# Editing an antibody Fv against a Chryseobacterium TonB C-terminal domain-containing protein

Target sequence: MKKLIVLVLLISFAKVFAQENAMPNKEIVSSNNNIYEEVDKMPEYPGGLNLFRKNFSQNFDISKINGSGTMKSEVQFVISKEGMITDITVTGNNRSMNKEMERTIKALSITRWKPAEIKGYPVKYKFRLPMTMNL

Starting Fv, numbered sequentially along each chain: VH: QVELVQSGAEVKKPGESLKISCKGSGYDFTELPIGWVRQAPGKGLEWMGIINPRLSVTRYSPSFQGQVTISADKSISTAYLQWSSLKASDTAMYYCATQLPGRNEFAYWGQGTLVTVSS VL: DIALTQPASVSGSPGQSITISCTGTSSNIGAFDSVSWYQQHPGKAPKLMIYDVSNRPSGVSNRFSGSKSGNTASLTISGLQAEDEADYYCSSPTDNGQHRVFGGGTKLTVL

Modelled complex:
């Protein structure tokens, strides 16, 4: 069964400013566990973000998806101060697609990212990865 | 301050099972992946695989996929390398290693576990 | 399946400079600026000497330097000393960065 995947990878800011009203000074940033969406340096996947998208597509197993028509999901995950993928959450209207989105991000979690930075300090950063399928 | 301490040397016969361990200390065990490297006697280093202990996700070199099992118990900060049925060709030194924060190079190494498999 | 080629041995005299090569492909060394070098003395675990092609971890002498051109990486040891006698391994990401390979190793002899 061959199905069309319309993969729309949008890396967008999601506002996750738990308790932050302004960018903190350098000392506060270094001790803060907040998750940021606006940073001085974006997190970097080894080999670049296009390679991350390629690895995602190669790991995503369309044969595990049940259903037909247009399906949309979004996975959100955090890149920790240590460069680890954490806090994976998925929303969408198809359970098997959501499960496969989560599985695929977990499979890619072995590879460490360079973490995001604010004023030279590593910070947690949230990525959003939307996906639309037409089956 | 990162320290990896491995279990002691093993002498086994072909067909026996084995599980060796690597205990991490001096850091949050779930913050760094742990990998395994094989070195057969007189030979070079071979990358075997790696585990993310936070998510319990493993990746193996193609040469070792299906040949060994890598696992971790984060409650005791310990990673494992396991064979269900040893072969004489499994005779080697086995190292565990972990990475620098934000990098994928092995920087901190265990002392090694010598596994000898002979009849 | 060794993807990275190193000379089996190199030698030099105290005070000289030597270079160890590590040749891969466009899929590993050529694709990533993440070559690392390890030193291994007999009976010891490997020690990271160089990462990201040319960076030294804290505590590693500036006599050790790394470089890369195309699909070939190089480790240069200047001011060769007796304690530099060891096996040296290069390593690189491969398979779109999903795992790593080592070189076959080079035995450095200090004469």
């Amino acid at each position: 069964m061959k199905k069309l995947i319309v993969l729309v990878l949008l890396i967008s800011f999601a506002k996750v400013f738990a308790q932050e009203n302004a960018m903190p000074n350098k000392e506060i940033v270094s001790s803060n566990n907040n998750i940021y969406e606006e940073v001085d340096k974006m997190p970097e996947y080894p080999g670049g973000l296009n390679l991350f998208r390629k690895n995602f597509s190669q790991n995503f197993d369309i044969s595990k998806i049940n259903g037909s028509g247009t399906m949309k999901s979004e996975v959100q995950f955090v890149i920790s101060k240590e460069g680890m993928i954490t806090d994976i959450t998925v929303t969408g209207n198809n359970r098997s697609m959501n499960k496969e989105m989560e599985r695929t991000i977990k499979a890619l979690s072995i590879t460490r990212w360079k973490p995001a930075e604010i004023k030279g300090y590593p910070v947690k950063y949230k990525f959003r990865l939307p996906m639309t399928m037409n089956l | 301050q990162v320290e990896l301490v491995q279990s002691g040397a093993e002498v086994k016969k072909p067909g026996e099972s084995l599980k060796i361990s690597c205990k991490g200390s001096g850091y949050d065990f779930t913050e760094l992946p742990i990998g395994w490297v094989r070195q057969a006697p007189g030979k070079g280093l071979e990358w075997m695989g790696i585990i993310n202990p936070r998510l319990s996700v493993t990746r193996y070199s193609p040469s070792f996929q299906g040949q060994v099992t890598i696992s971790a118990d984060k409650s005791i900060s310990t990673a494992y390398l396991q064979w269900s049925s040893l072969k004489a060709s499994d005779t080697a030194m086995y190292y565990c290693a972990t990475q620098l924060p934000g990098r994928n190079e092995f920087a901190y190494w265990g002392q090694g576990t010598l596994v000898t498999v002979s009849s | 399946d060794i993807a990275l080629t190193q000379p089996a041995s190199v030698s030099g005299s105290p005070g000289q400079s030597i270079t160890i090569s590590c040749t891969g492909t466009s899929s590993n060394i050529g694709a990533f600026d993440s070559v690392s070098w390890y030193q291994q003395h007999p009976g010891k675990a490997p020690k990271l000497m160089i990462y990201d092609v040319s960076n030294r971890p804290s505590g590693v002498s500036n006599r050790f330097s790394g470089s890369k051109s195309g699909n070939t990486a190089s480790l240069t040891i200047s001011g060769l000393q007796a304690e530099d006698e060891a096996d040296y391994y290069c390593s690189s990401p491969t398979d779109n960065g999903q795992h790593r390979v080592f070189g076959g190793g080079t035995k450095l002899t200090v004469l």

All structures and binding outcomes here come from computed predictions, not measurements.

## Heavy-chain V57D and R59V, light-chain N96V

Q: What do these CDR-H2 and CDR-L3 edits do?

A: The mutant greatly underperforms the start in silico. Originally, heavy-chain Val57 and Arg59 pack against target Ile110, Arg59 hydrogen-bonds to target Ala107 and Thr111, and light-chain Asn96 bonds to target Asn55 and Gln58. The mutant cannot be placed reliably, so any cost of putting aspartate on this partly nonpolar patch is conjecture.

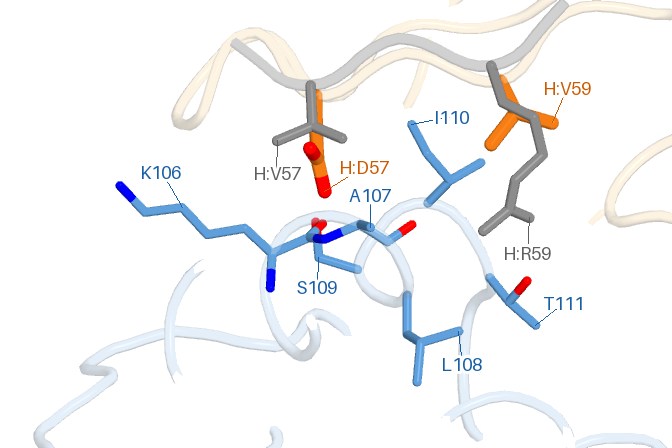
Heavy-chain V57D and R59V overlaid on the earlier pose, with old side chains gray, new ones orange and target Lys106 to Thr111 blue. Each close-up shows one of several predicted models, with close polar atoms joined by dashes; the text goes by what most predictions agree on, which may be fewer bonds.

## Heavy-chain P33L

Q: How does leucine fare in CDR-H1?

A: The edit is predicted to be helpful and is kept. Proline touches target Met84 and Arg112, whereas leucine touches Met84 and Ile110. Its longer hydrocarbon side chain probably bridges these two hydrophobic residues better.

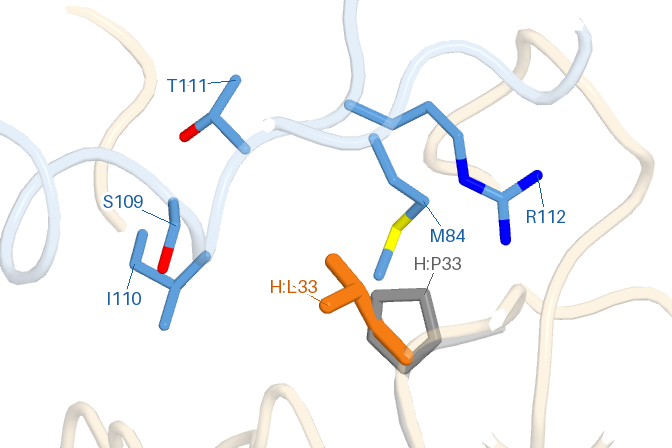
Heavy-chain P33L beside target Met84, Ile110 and Arg112.

## Heavy-chain N52Q, light-chain F32Y

Q: What follows from conservative edits in CDR-H2 and CDR-L1?

A: They are computed to be strongly unfavorable. Heavy-chain Asn52 hydrogen-bonds to the backbone and side chain of target Ser109; the longer glutamine reaches target Met84 and Ile85 instead. Light-chain Tyr32 keeps phenylalanine's contact with target Leu51 but loses Gly47. Either change could be responsible.

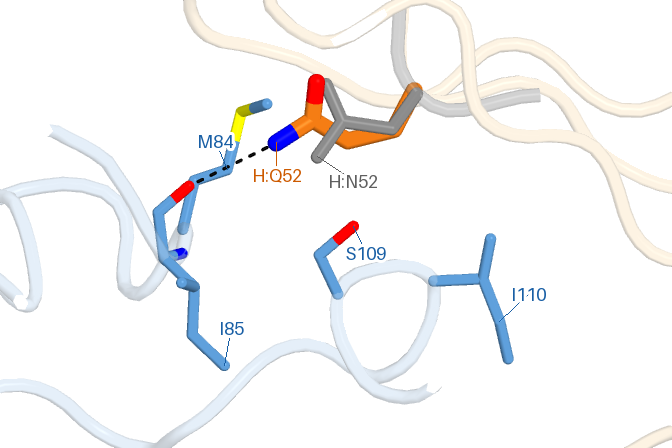
Heavy-chain N52Q beside target Met84, Ile85 and Ser109.

## Heavy-chain N52D and N104E

Q: What if asparagines in CDR-H2 and CDR-H3 become acids?

A: The pair is predicted to be very damaging. Asn52 bonds to target Ser109, and Asn104 to the backbone of target Arg112. No dependable structure emerges, but carboxylates cannot donate hydrogen bonds as amides do, which may matter here.

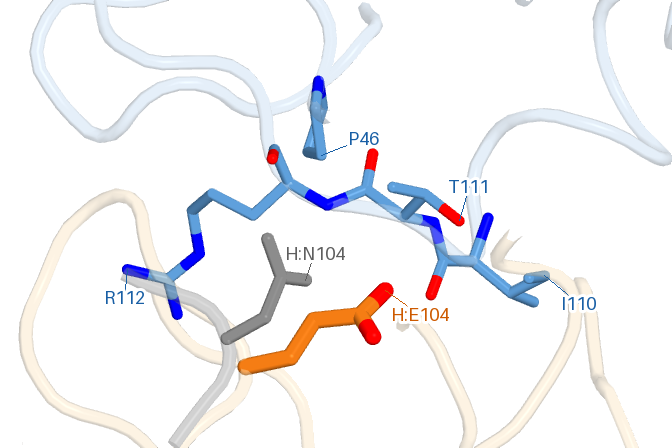
Heavy-chain N104E overlaid on the earlier pose near target Arg112.

## Heavy-chain L100K, light-chain N96Y and G97A

Q: How do these CDR-H3 and CDR-L3 edits fare?

A: The mutant badly underperforms the best design so far in silico. Beforehand, heavy-chain Leu100 grazes target Arg112, light-chain Gly97 grazes target Thr111, and light-chain Asn96 contacts target Leu51, Asn55 and Gln58. Added bulk might crowd CDR-L3, but the mutant's placement is too uncertain to tell.

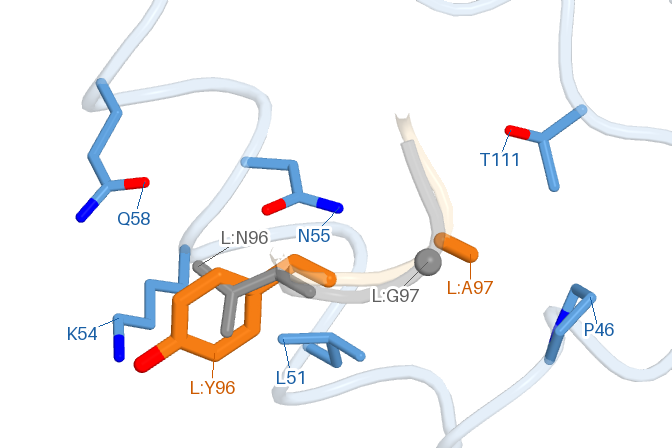
Light-chain N96Y and G97A overlaid on the earlier pose near target Leu51, Asn55 and Thr111.

## Heavy-chain L55Y and R103M, light-chain A31R

Q: What comes of editing CDR-H2, CDR-H3 and CDR-L1 together?

A: The combination is predicted to be advantageous, and all three edits carry forward. Where leucine only brushes the surface, heavy-chain Tyr55 packs against target Ile88, Lys106 and Ser109 and hydrogen-bonds to the Ile85 backbone. A ring with a polar tip seems to suit this site. Heavy-chain Met103 gains a backbone bond to target Arg112, while light-chain Arg31 makes no lasting contact. No edit's share is isolated.

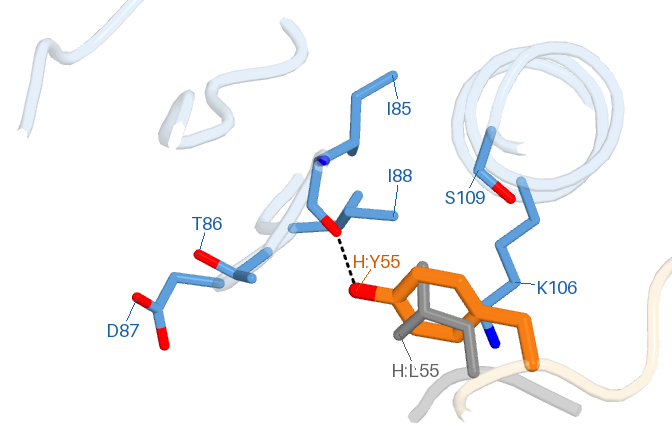
Heavy-chain L55Y beside target Ile85, Ile88, Lys106 and Ser109.

## Heavy-chain L100K and M103Y

Q: How does CDR-H3 take lysine and tyrosine?

A: They are predicted to be tolerated, without clear gain, and are not kept. Tyr103 preserves the backbone bond to target Arg112, which plausibly needs no particular side chain. Lys100 loses leucine's backbone bond to that arginine, and heavy-chain Asn104 loses its bond too. The contacts do not explain why this costs so little.

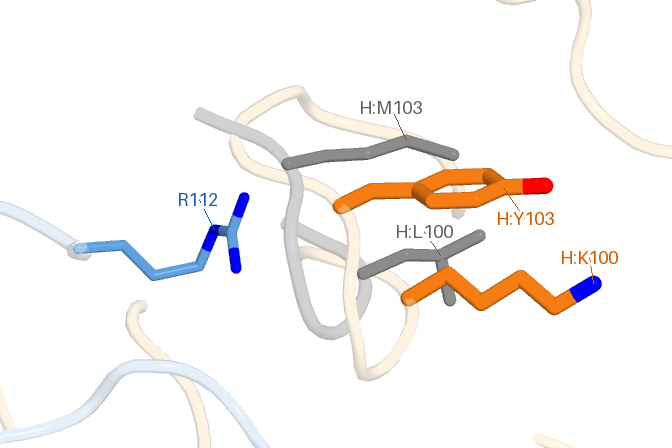
Heavy-chain M103Y and L100K beside target Arg112.

## Heavy-chain R54Y, Y55L and L100A

Q: What if CDR-H2's tyrosine moves one place and a CDR-H3 leucine shrinks?

A: This is computed to be highly unfavorable. Tyr54 touches target Thr86 as arginine does, but Leu55 gives up close packing and the bond to target Ile85, and Ala100 loses the backbone bond to target Arg112. Removing Tyr55 is a likely contributor.

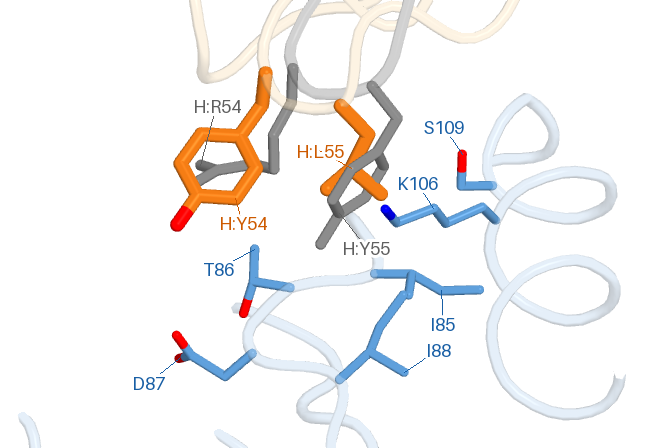
Heavy-chain Y55L and R54Y beside target Ile85, Thr86 and Ile88.

## Heavy-chain E31L and L32F, light-chain N96L

Q: What do these hydrophobic replacements do in CDR-H1 and CDR-L3?

A: They are predicted to be harmless, leaving the best design so far unchanged. Heavy-chain Leu31 removes a negative charge near target Glu82 and, with heavy-chain Phe32, packs against it. Light-chain Leu96 keeps its backbone bond and adds packing against target Lys54 and Asn55. Extra contacts need not improve predicted binding.

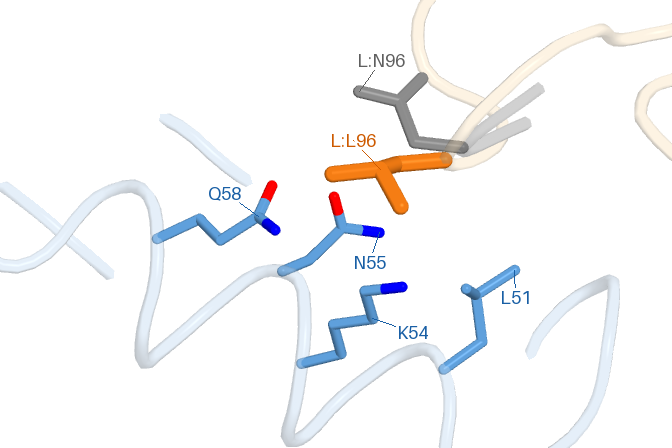
Light-chain N96L beside target Lys54 and Asn55.

## Heavy-chain L33K and R59K

Q: How do lysines fare in CDR-H1 and CDR-H2?

A: Together they are predicted to be very harmful. Lys33 still lies against target Met84 and Ile110, probably putting a charge in greasy surroundings. Lys59 retains contact with target Ile110 but lacks arginine's bond to the Ala107 backbone.

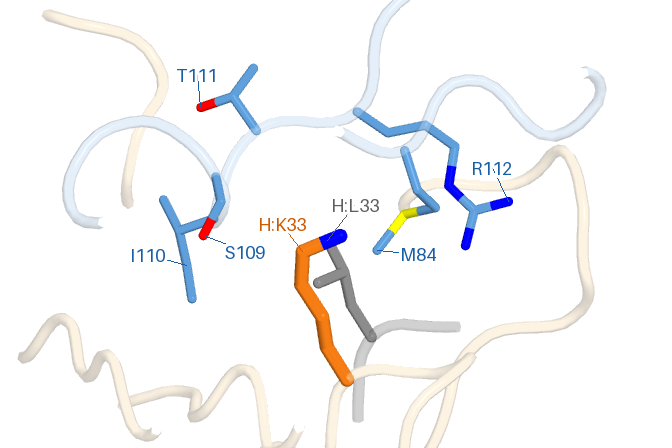
Heavy-chain L33K beside target Met84 and Ile110.

## Heavy-chain Y55A and Q99H

Q: What about alanine in CDR-H2 with histidine in CDR-H3?

A: In silico, the mutant underperforms by a wide margin. His99 packs more closely than glutamine against target Arg112, but Ala55 merely skims target Ser109. Losing the ring's packing and hydrogen bond probably outweighs any gain.

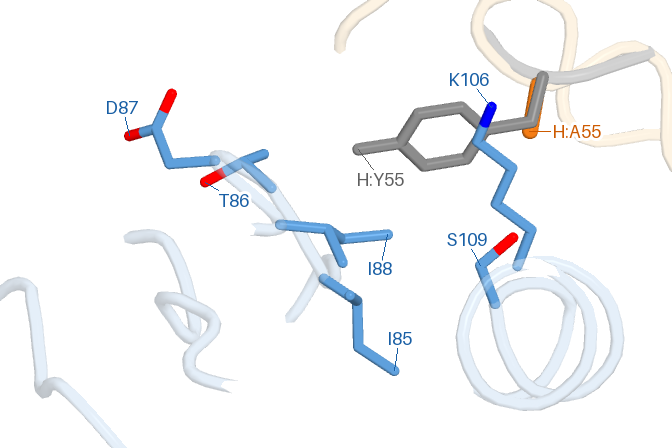
Heavy-chain Y55A beside target Ile85, Ile88 and Ser109.

## Heavy-chain I50V, Y55D and V57M

Q: What is the effect of three edits within CDR-H2?

A: They are predicted to be severely damaging. Ile50 and Val57 normally cover target Ile110, while Tyr55 lies against target Ile88. The mutant has no trustworthy docked structure, though a short acid seems a poor substitute for the ring.

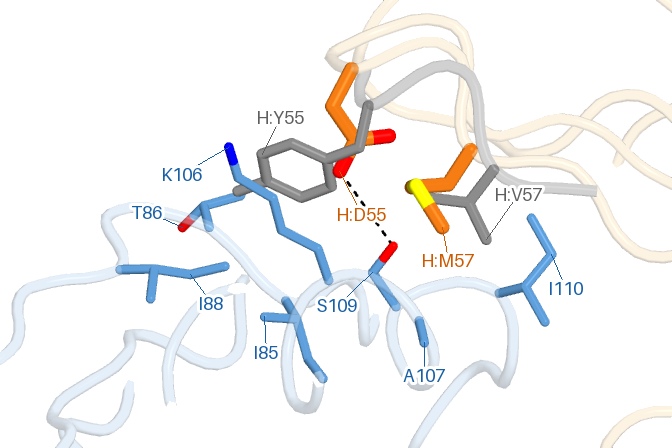
Heavy-chain Y55D and V57M with target Ile88, Lys106 and Ile110.

## Heavy-chain E31Y, light-chain Q98L

Q: How do tyrosine in CDR-H1 and leucine in CDR-L3 fare?

A: The mutant outperforms the best design so far in silico, and both edits stay. Heavy-chain Glu31 faces the like charge of target Glu82. Tyrosine instead spreads across target Ser80, Glu82, Met84 and Thr86, and its backbone bonds to target Arg112. Heavy-chain Tyr27 also gains a bond to target Glu82. Light-chain Leu98 trades glutamine's contact with target Ile110 for Asn55. Replacing repulsion with broad packing is a plausible cause, but neither edit is tested alone.

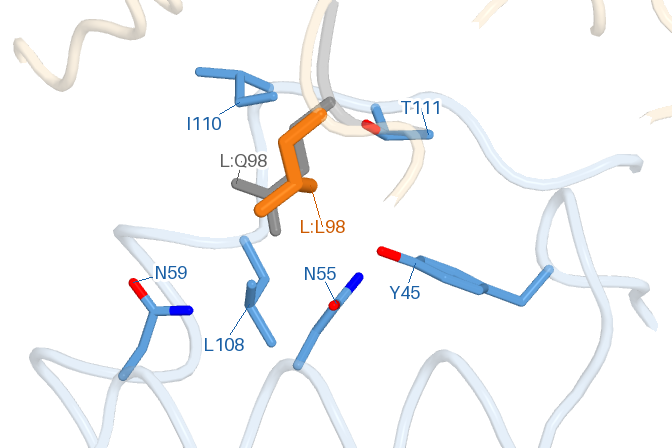
Light-chain Q98L beside target Asn55, Asn59 and Ile110.

## Heavy-chain L33N and R54F

Q: What if CDR-H1 gains an amide and CDR-H2 a phenyl ring?

A: The pair is computed to be very unfavorable. Leu33 packs against target Met84, Ile110 and Thr111; asparagine scarcely reaches the last two. The Fv also docks differently, with Phe54 meeting target Glu82 and Arg112 rather than Thr86, so the cause is hard to assign.

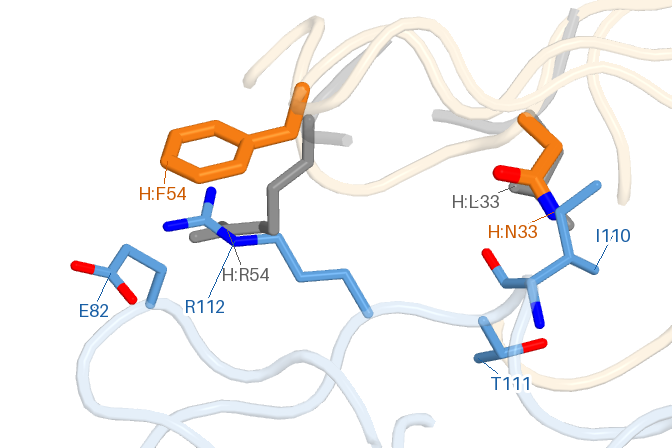
Heavy-chain L33N and R54F near target Glu82, Ile110 and Arg112, with the old binder overlaid on the new pose.

## Heavy-chain L33N and Q99R

Q: What if that asparagine comes with arginine in CDR-H3?

A: This mutant is predicted to be very harmful to binding. Asn33 exchanges leucine's packing for a bond to the target Ile110 backbone. Arg99 loses glutamine's bond to target Arg112 and may repel it, while heavy-chain Tyr27 lets go of target Glu82. Both Asn33 mutants suggest, without proving, that this position needs a nonpolar side chain.

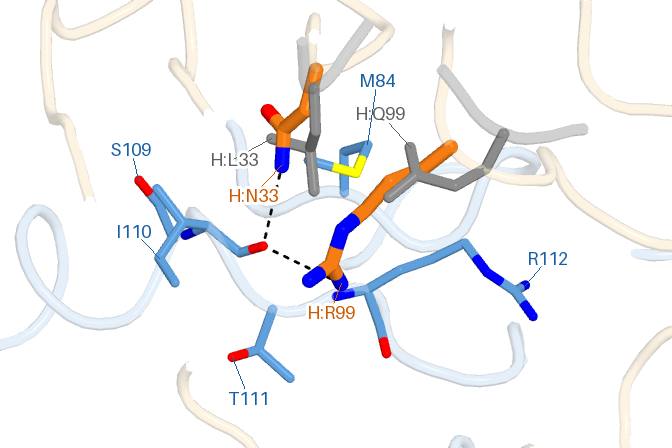
Heavy-chain L33N and Q99R beside target Met84, Ile110 and Arg112.

## The edits carried forward

The overall best design carries heavy-chain E31Y, P33L, L55Y and R103M with light-chain A31R and Q98L. It far outperforms the start in silico, and its interface is confidently modelled.

Final sequence: VH: QVELVQSGAEVKKPGESLKISCKGSGYDFTYLLIGWVRQAPGKGLEWMGIINPRYSVTRYSPSFQGQVTISADKSISTAYLQWSSLKASDTAMYYCATQLPGMNEFAYWGQGTLVTVSS VL: DIALTQPASVSGSPGQSITISCTGTSSNIGRFDSVSWYQQHPGKAPKLMIYDVSNRPSGVSNRFSGSKSGNTASLTISGLQAEDEADYYCSSPTDNGLHRVFGGGTKLTVL

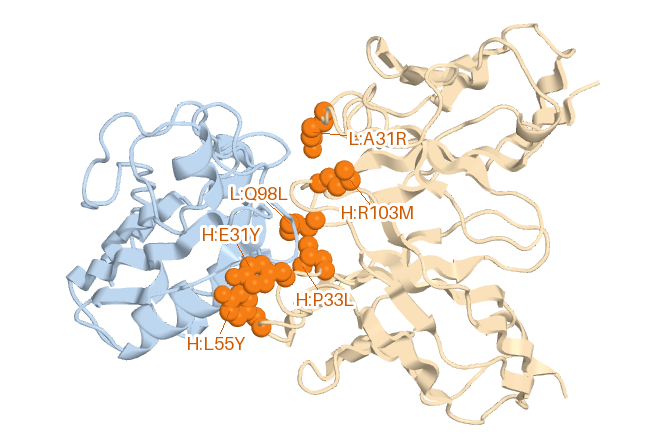
The final complex, with the target pale blue, the binder pale orange and side chains changed from the start as orange spheres.

## What this target wants

The predictions favor a hydrophobic side chain at heavy-chain 33, against target Met84 and Ile110; leucine there is the only edit tested alone. With less direct evidence, they favor tyrosines at heavy-chain 55, beside target Ile85 and Ile88, and heavy-chain 31, across target Ser80 to Thr86.

They also favor keeping the heavy-chain amides, Asn52 for target Ser109 and Gln99 and Asn104 for target Arg112, along with heavy-chain Ile50, Val57 and Arg59 around target Ile110. Heavy-chain 103 and light-chain 96 bond through their backbones and appear to allow some variation.

Judging from combined edits, the predictions argue against charged or polar residues at heavy-chain 33, smaller residues at heavy-chain 55, and new acids in CDR-H2.